# A minibinder against a yippee-like protein

One leucine on a strand of the target sits at a crossroads of this interface: three side chains from the binder's first helix rest against it, and the binder's tail hydrogen-bonds to its backbone. The target is Protein yippee-like from campanulids, possibly a single domain of it, and the binder has 72 residues and three helices. All structures here are computed, and every effect on binding comes from a calculation rather than an experiment.

Target sequence: MEDKDLIRSRVYCCFKCRNVIALHDDIVNKYFLAGNEGRAFLISRLINIVEGPASDRHLTTGVHFVKDVFCSDCREYLGWKYKKVYQEWQKYKETKFAISKRKICKLVDAPNHL

Starting binder: QEDDFDEDDTPEERIIFLLLKLAQKKIAKFGGNITKKQMKKIQKRMLKLLKKMFKSKKVQKKFRKLFKKMVD

Co-folded model of the target and the binder:
Amino acid sequence: MEDKDLIRSRVYCCFKCRNVIALHDDIVNKYFLAGNEGRAFLISRLINIVEGPASDRHLTTGVHFVKDVFCSDCREYLGWKYKKVYQEWQKYKETKFAISKRKICKLVDAPNHL
Amino acid sequence: QEDDFDEDDTPEERIIFLLLKLAQKKIAKFGGNITKKQMKKIQKRMLKLLKKMFKSKKVQKKFRKLFKKMVD
């Protein structure tokens, strides 16, 4: 049984403007690695985002077809979405988002003048 | 450096993440051409290191789960 305070601790928002971006339960891997930039989250679903155009990008494990992802409110760059994954053993990434850990924070820690 | 860790991370998870970072450096040397077989070899090497630090089958199982989905 969950209450409002538990639900708020399971919500992540943009670190810069506190726009709600993701739910904890949609995080597939908390220890995803985004190239040399360090820790990221692999997430199955986001809200309140805008996507840039898709393009092939050379990532650590090869070329992937991705769209950059931005906060819908403040336009801060958050990470990318995997549109097409070319190698079968990597297909688990398709439709998912790689979001830099430093770009999101828990809603519990981010109340503002909403 | 410390920005890579969360207060909610357990000591085991922090060690797992450090091993994933080491694995990422090895994966990067393939220049984007790493195969599934090569990935499994790296996983086995990292698991060997983990076993020296943690005997728990639960920790080893968590490492395997996280390794499968670890890198861009």

That leucine is target L33. The site extends to target Y31 and R39 on one side, and to T60, T61 and W89 on the other. Each round makes one edit to the parent sequence, the best design up to that point, and is compared with it.

## The first helix and its flanking loops

Round 1 changes G to A at position 32, in the loop after the first helix, where the glycine only grazes target residues 59 to 62. The edit is computed to be unfavorable and is dropped. The alanine gains a backbone hydrogen bond to target Q87, so the cost may lie in the loop itself, since glycine allows backbone angles that alanine resists.

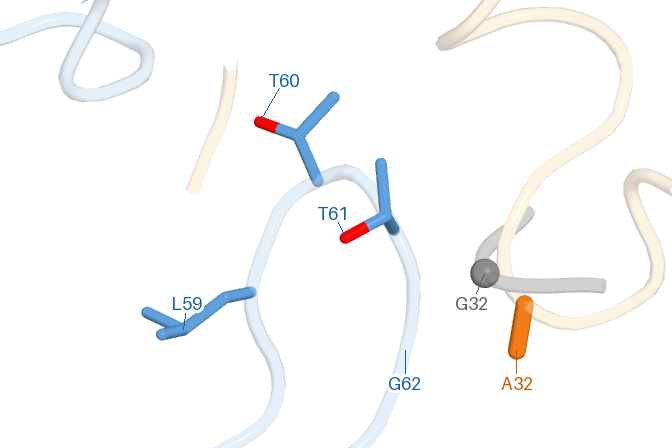
G to A at binder position 32 beside target L59, T60, T61 and G62, with the old side chain gray, the new one orange and target residues blue. These views use one predicted model apiece and draw its polar contacts as dashes; the description keeps to bonds found in a majority of the models.

Round 2 changes I to D at position 27, a first-helix residue lying against target T60. The calculation disfavors it. The aspartate holds no steady contact, and the binder shifts, making a few new contacts but losing links to target R39 and a hydrogen bond to target Y31. Replacing a nonpolar contact with a charge probably unseats the helix.

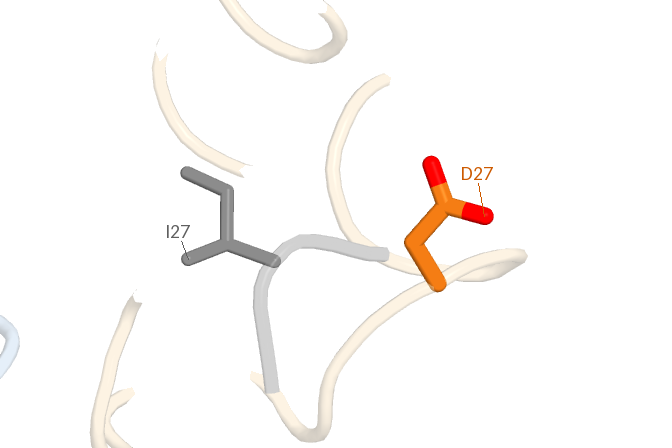
I to D at position 27, with the old binder laid onto the new pose and no target residue near enough to draw.

In round 3, the edit is L to P at position 20, where the leucine in the first helix has only glancing contact with target Y31 and L33. This is predicted to destabilize the complex severely. No reliable pose emerges, plausibly because proline both interrupts the helix and removes whatever support the leucine gives the fold.

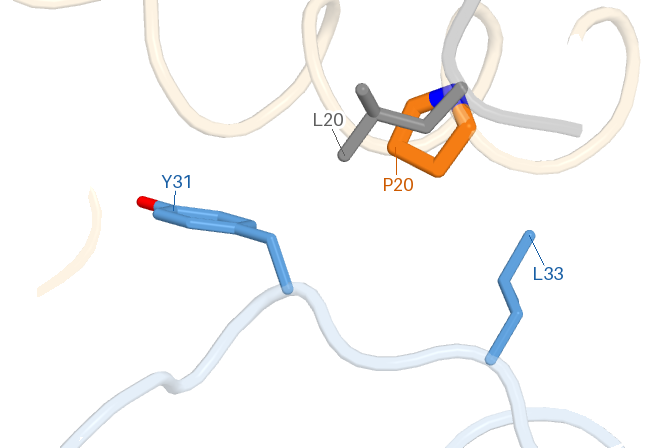
L to P at position 20, with target Y31 and L33.

Round 4 changes D to W at position 6, in the acidic N-terminal loop. The aspartate lies just within reach of target R39 and K101. Binding is predicted to diminish sharply, and the binder cannot be placed with confidence. Such faint contacts do not explain the loss, although a small acid may suit these basic surroundings better than a bulky ring.

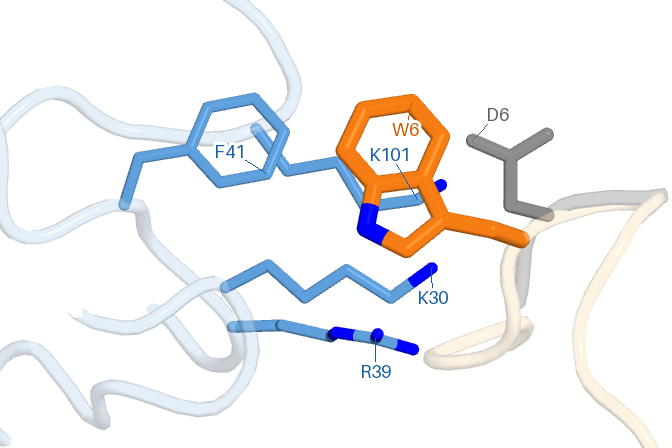
D to W at position 6, with target K30, R39, F41 and K101.

## Contacts with target L33 and W89

Round 5 changes M to F at position 70, in the C-terminal tail, where the methionine pairs with target L33 through the backbone alone. The edit is predicted to stabilize the complex, and F70 enters the parent sequence. Phenylalanine keeps the backbone hydrogen bond and also packs against L33, so the gain likely comes from covering more of that nonpolar side chain.

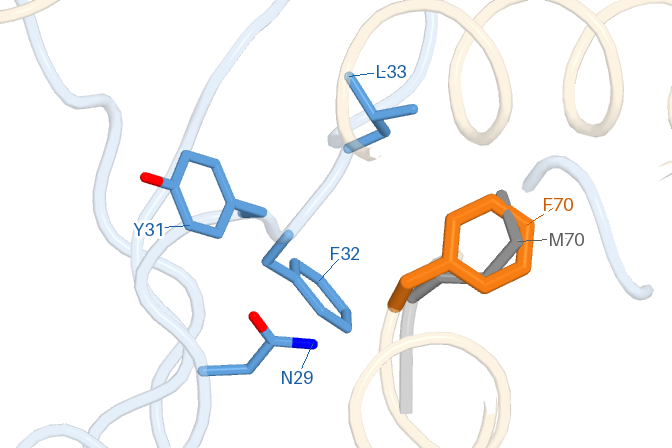
M to F at position 70, with target N29, Y31, F32 and L33.

Round 6 tests L to I at position 20, replacing the leucine that skims target Y31 and L33 with its isomer. The calculation strongly disfavors the swap, even though isoleucine does pack against L33. The contacts offer no explanation; branching next to the backbone may fit the helix or the binder's interior less well.

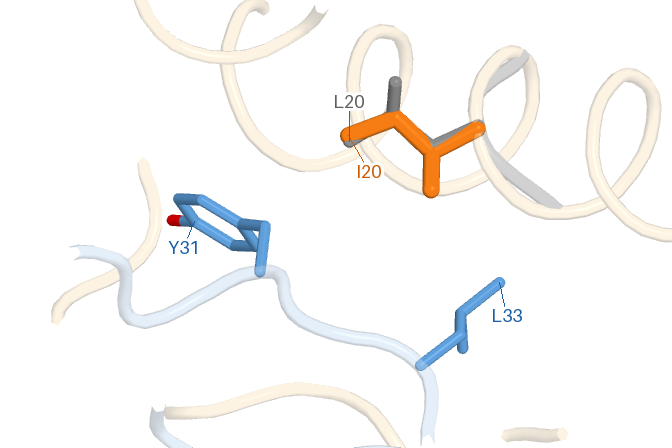
L to I at position 20, with target Y31 and L33.

Round 7 changes K to E at position 36, where a second-helix lysine rests on target W89. Predicted binding is essentially unchanged, and the lysine stays. Glutamate lies against the same ring, suggesting that the sign of the charge matters little here.

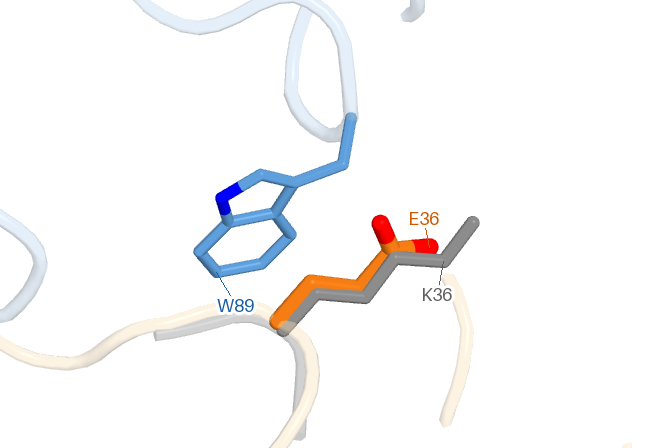
K to E at position 36, with target W89.

The edit in round 8 is Q to H at position 24. This first-helix glutamine packs against target L33 and hydrogen-bonds to the backbone of target G35. The change is computed to be neutral and is not kept. Histidine retains the L33 contact and both packs against and hydrogen-bonds to target T60, but the G35 bond disappears, as does a bond from binder D72 to the T60 backbone. Gains and losses appear to cancel.

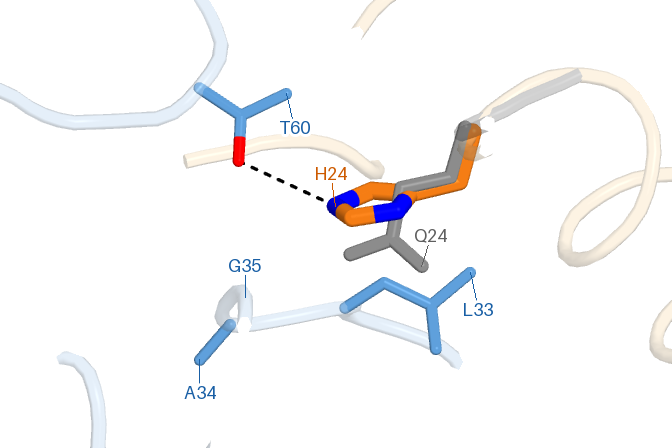
Q to H at position 24, with target L33, A34, G35 and T60.

## The first and third helices

Round 9 changes K to R at position 69, at the end of the third helix. The lysine packs against target Y92, and its backbone hydrogen-bonds to target N29. Arginine is predicted to diminish binding. It keeps both contacts, but binder L66 loses its backbone hydrogen bond to N29, perhaps because the larger side chain nudges the helix end out of place.

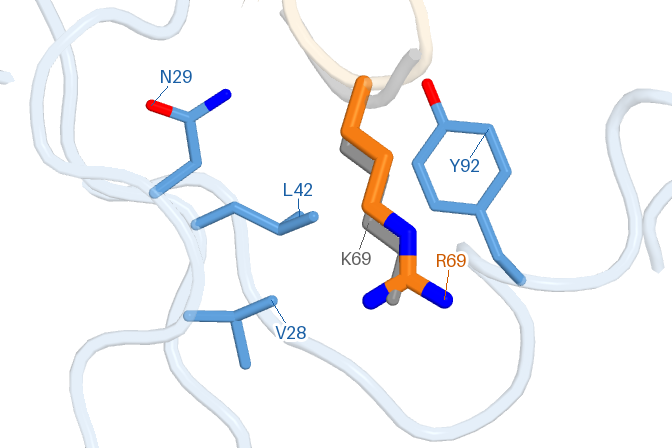
K to R at position 69, with target V28, N29, L42 and Y92.

In round 10, Q to S at position 24 shortens the residue that reaches target L33 and G35. The result is computed to be unfavorable. Serine hardly reaches L33 or target T60, and the G35 bond goes, along with the bond from binder L66 to target N29. New contacts with target T61 and V63 form elsewhere but apparently do not compensate. Given the histidine result, position 24 seems to need enough length to reach L33.

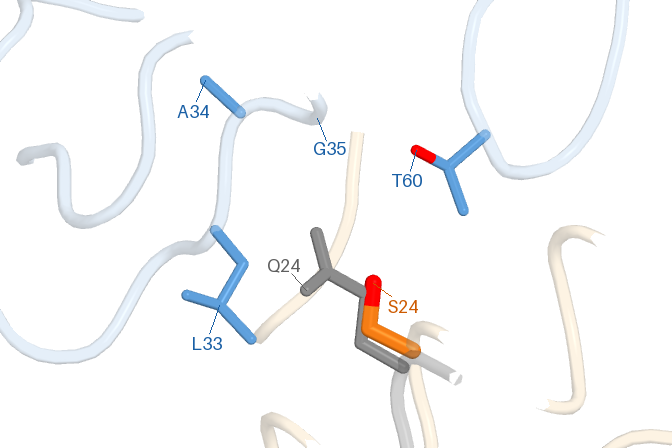
Q to S at position 24, with target L33, A34, G35 and T60.

Round 11 changes L to R at position 20, putting a charge in place of the leucine at the fringe of target Y31 and L33. The complex is predicted to be greatly destabilized, and no dependable pose is found. With proline, isoleucine and arginine all costly, the leucine probably matters for the binder's own packing more than for direct contact.

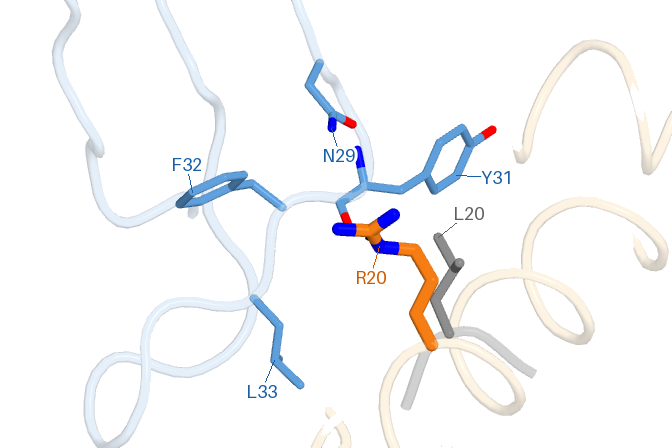
L to R at position 20, with target N29, Y31, F32 and L33.

Round 12 changes K to F at position 21, where a first-helix lysine lies against target L33. The calculation disfavors this edit. Phenylalanine touches the same leucine and adds no new partner, so the contacts leave the loss unexplained. A rigid ring may fit less easily than a flexible chain.

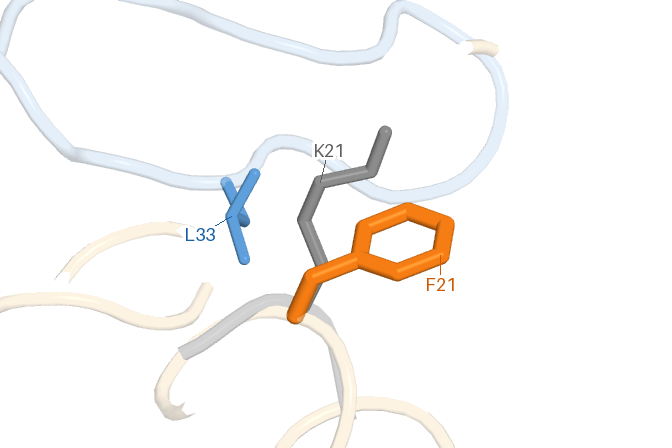
K to F at position 21, with target L33.

## The C-terminal junction and the helix faces

Round 13 changes F to S at position 70, replacing the ring that packs on target L33 beside their shared backbone bond. This is computed to be unfavorable. Serine keeps that bond and adds hydrogen bonds to target N29 and the Y31 backbone, while binder K68 gains one to target Y92. However, the L33 packing and the bond from binder L66 to N29 are lost, and binder E7 comes near the like-charged target D109. The extra polar contacts seem a poor exchange for the ring.

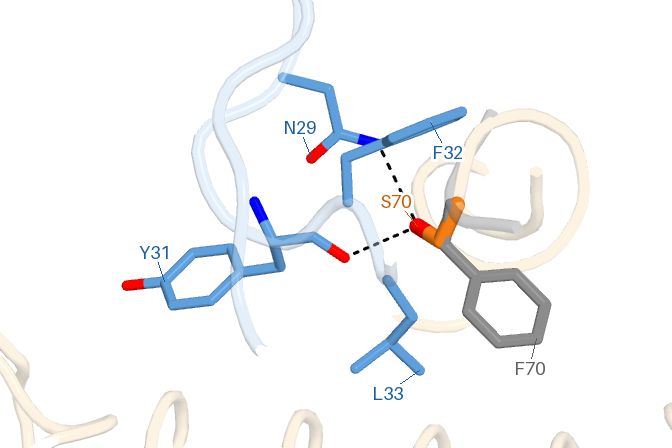
F to S at position 70, with target N29, Y31, F32 and L33.

In round 14, the edit is K to T at position 69, the residue touching target N29 and Y92. It is predicted to boost binding, and T69 joins F70 in the parent sequence. Threonine preserves both contacts and adds a side-chain hydrogen bond to N29, while the backbone of binder K68 bonds to Y92. A short hydroxyl-bearing residue likely fits this junction better than lysine or arginine.

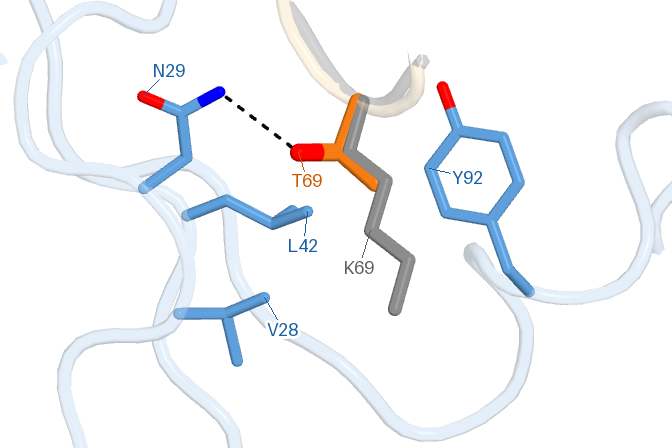
K to T at position 69, with target V28, N29, L42 and Y92.

Round 15 changes F to L at position 70, where phenylalanine meets target L33 through both ring and backbone. Leucine is strongly disfavored by the calculation. Only the backbone bond remains, as with methionine, which suggests that being nonpolar is not enough to supply the packing. The contacts do not explain why the penalty is so large.

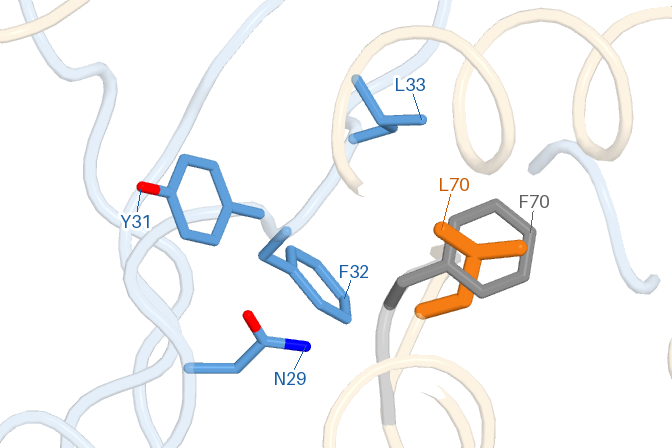
F to L at position 70, with target N29, Y31, F32 and L33.

Round 16 changes K to W at position 36, the lysine resting on target W89. The calculation finds little difference, so the parent sequence stands. Tryptophan packs against W89, but binder I34 loses its own contact with that ring, so one contact may simply replace another.

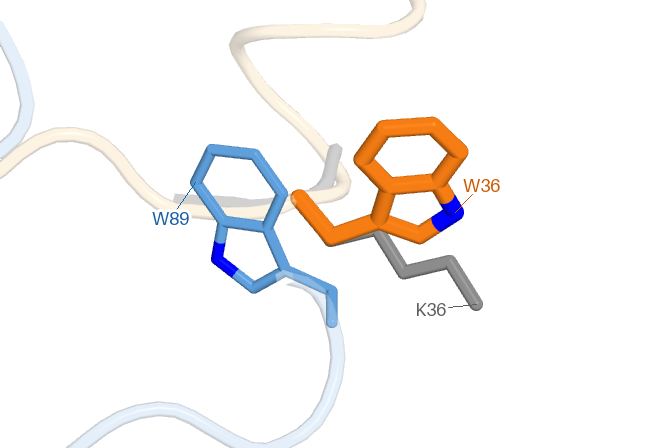
K to W at position 36, with target W89.

Round 17 changes K to M at position 21, removing the charge from a side chain that touches target L33. Predicted binding stays about level, and the edit is not adopted. Methionine keeps the contact, suggesting that a flexible, unbranched chain matters here more than charge.

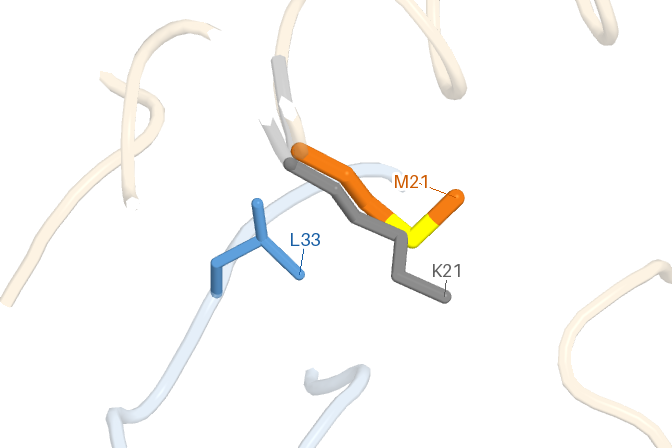
K to M at position 21, with target L33.

## The assembled interface

The best design carries two edits, M to F at position 70 and K to T at position 69. It is computed to be far more favorable than the start, and its interface is predicted with confidence.

Final binder: QEDDFDEDDTPEERIIFLLLKLAQKKIAKFGGNITKKQMKKIQKRMLKLLKKMFKSKKVQKKFRKLFKTFVD

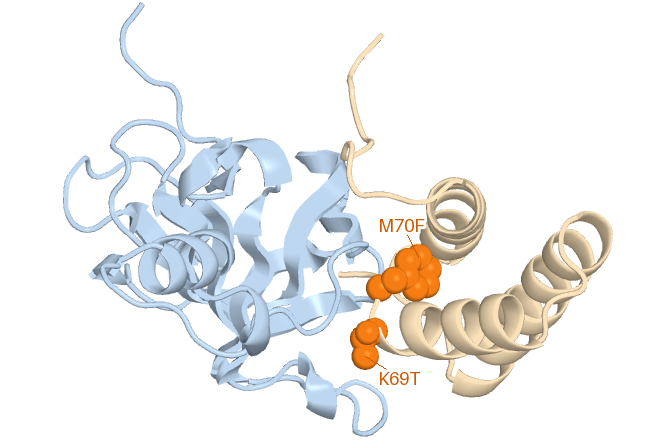
The whole final complex, with the target pale blue, the binder pale orange and the side chains that differ from the start as orange spheres.

## What the target wants

The predictions favor a binder that surrounds target L33 and pairs with its backbone. In the binder, that means an aromatic ring at position 70, a flexible chain such as lysine or methionine at 21, and glutamine or histidine at 24. Threonine at 69 supplies a hydroxyl for target N29, and isoleucine at 27 covers target T60. Position 36, against target W89, accepts lysine, glutamate or tryptophan.

Other modelled contacts were never edited, so their preferences are untested. Binder F17 packs against target Y31, L33 and R39; binder D8 and D9 form salt bridges with target K106 and R39, respectively; and binder D72 makes a web of hydrogen bonds to target L33, G35, T60, T61 and K93.

The predictions also favor keeping binder L20, D6 and G32, though each made little contact with the target when edited. They argue against aspartate at 27, serine at 24, phenylalanine at 21, arginine at 69, and serine or leucine at 70. Added hydrogen bonds are not expected to help reliably when they come at the cost of packing against target L33.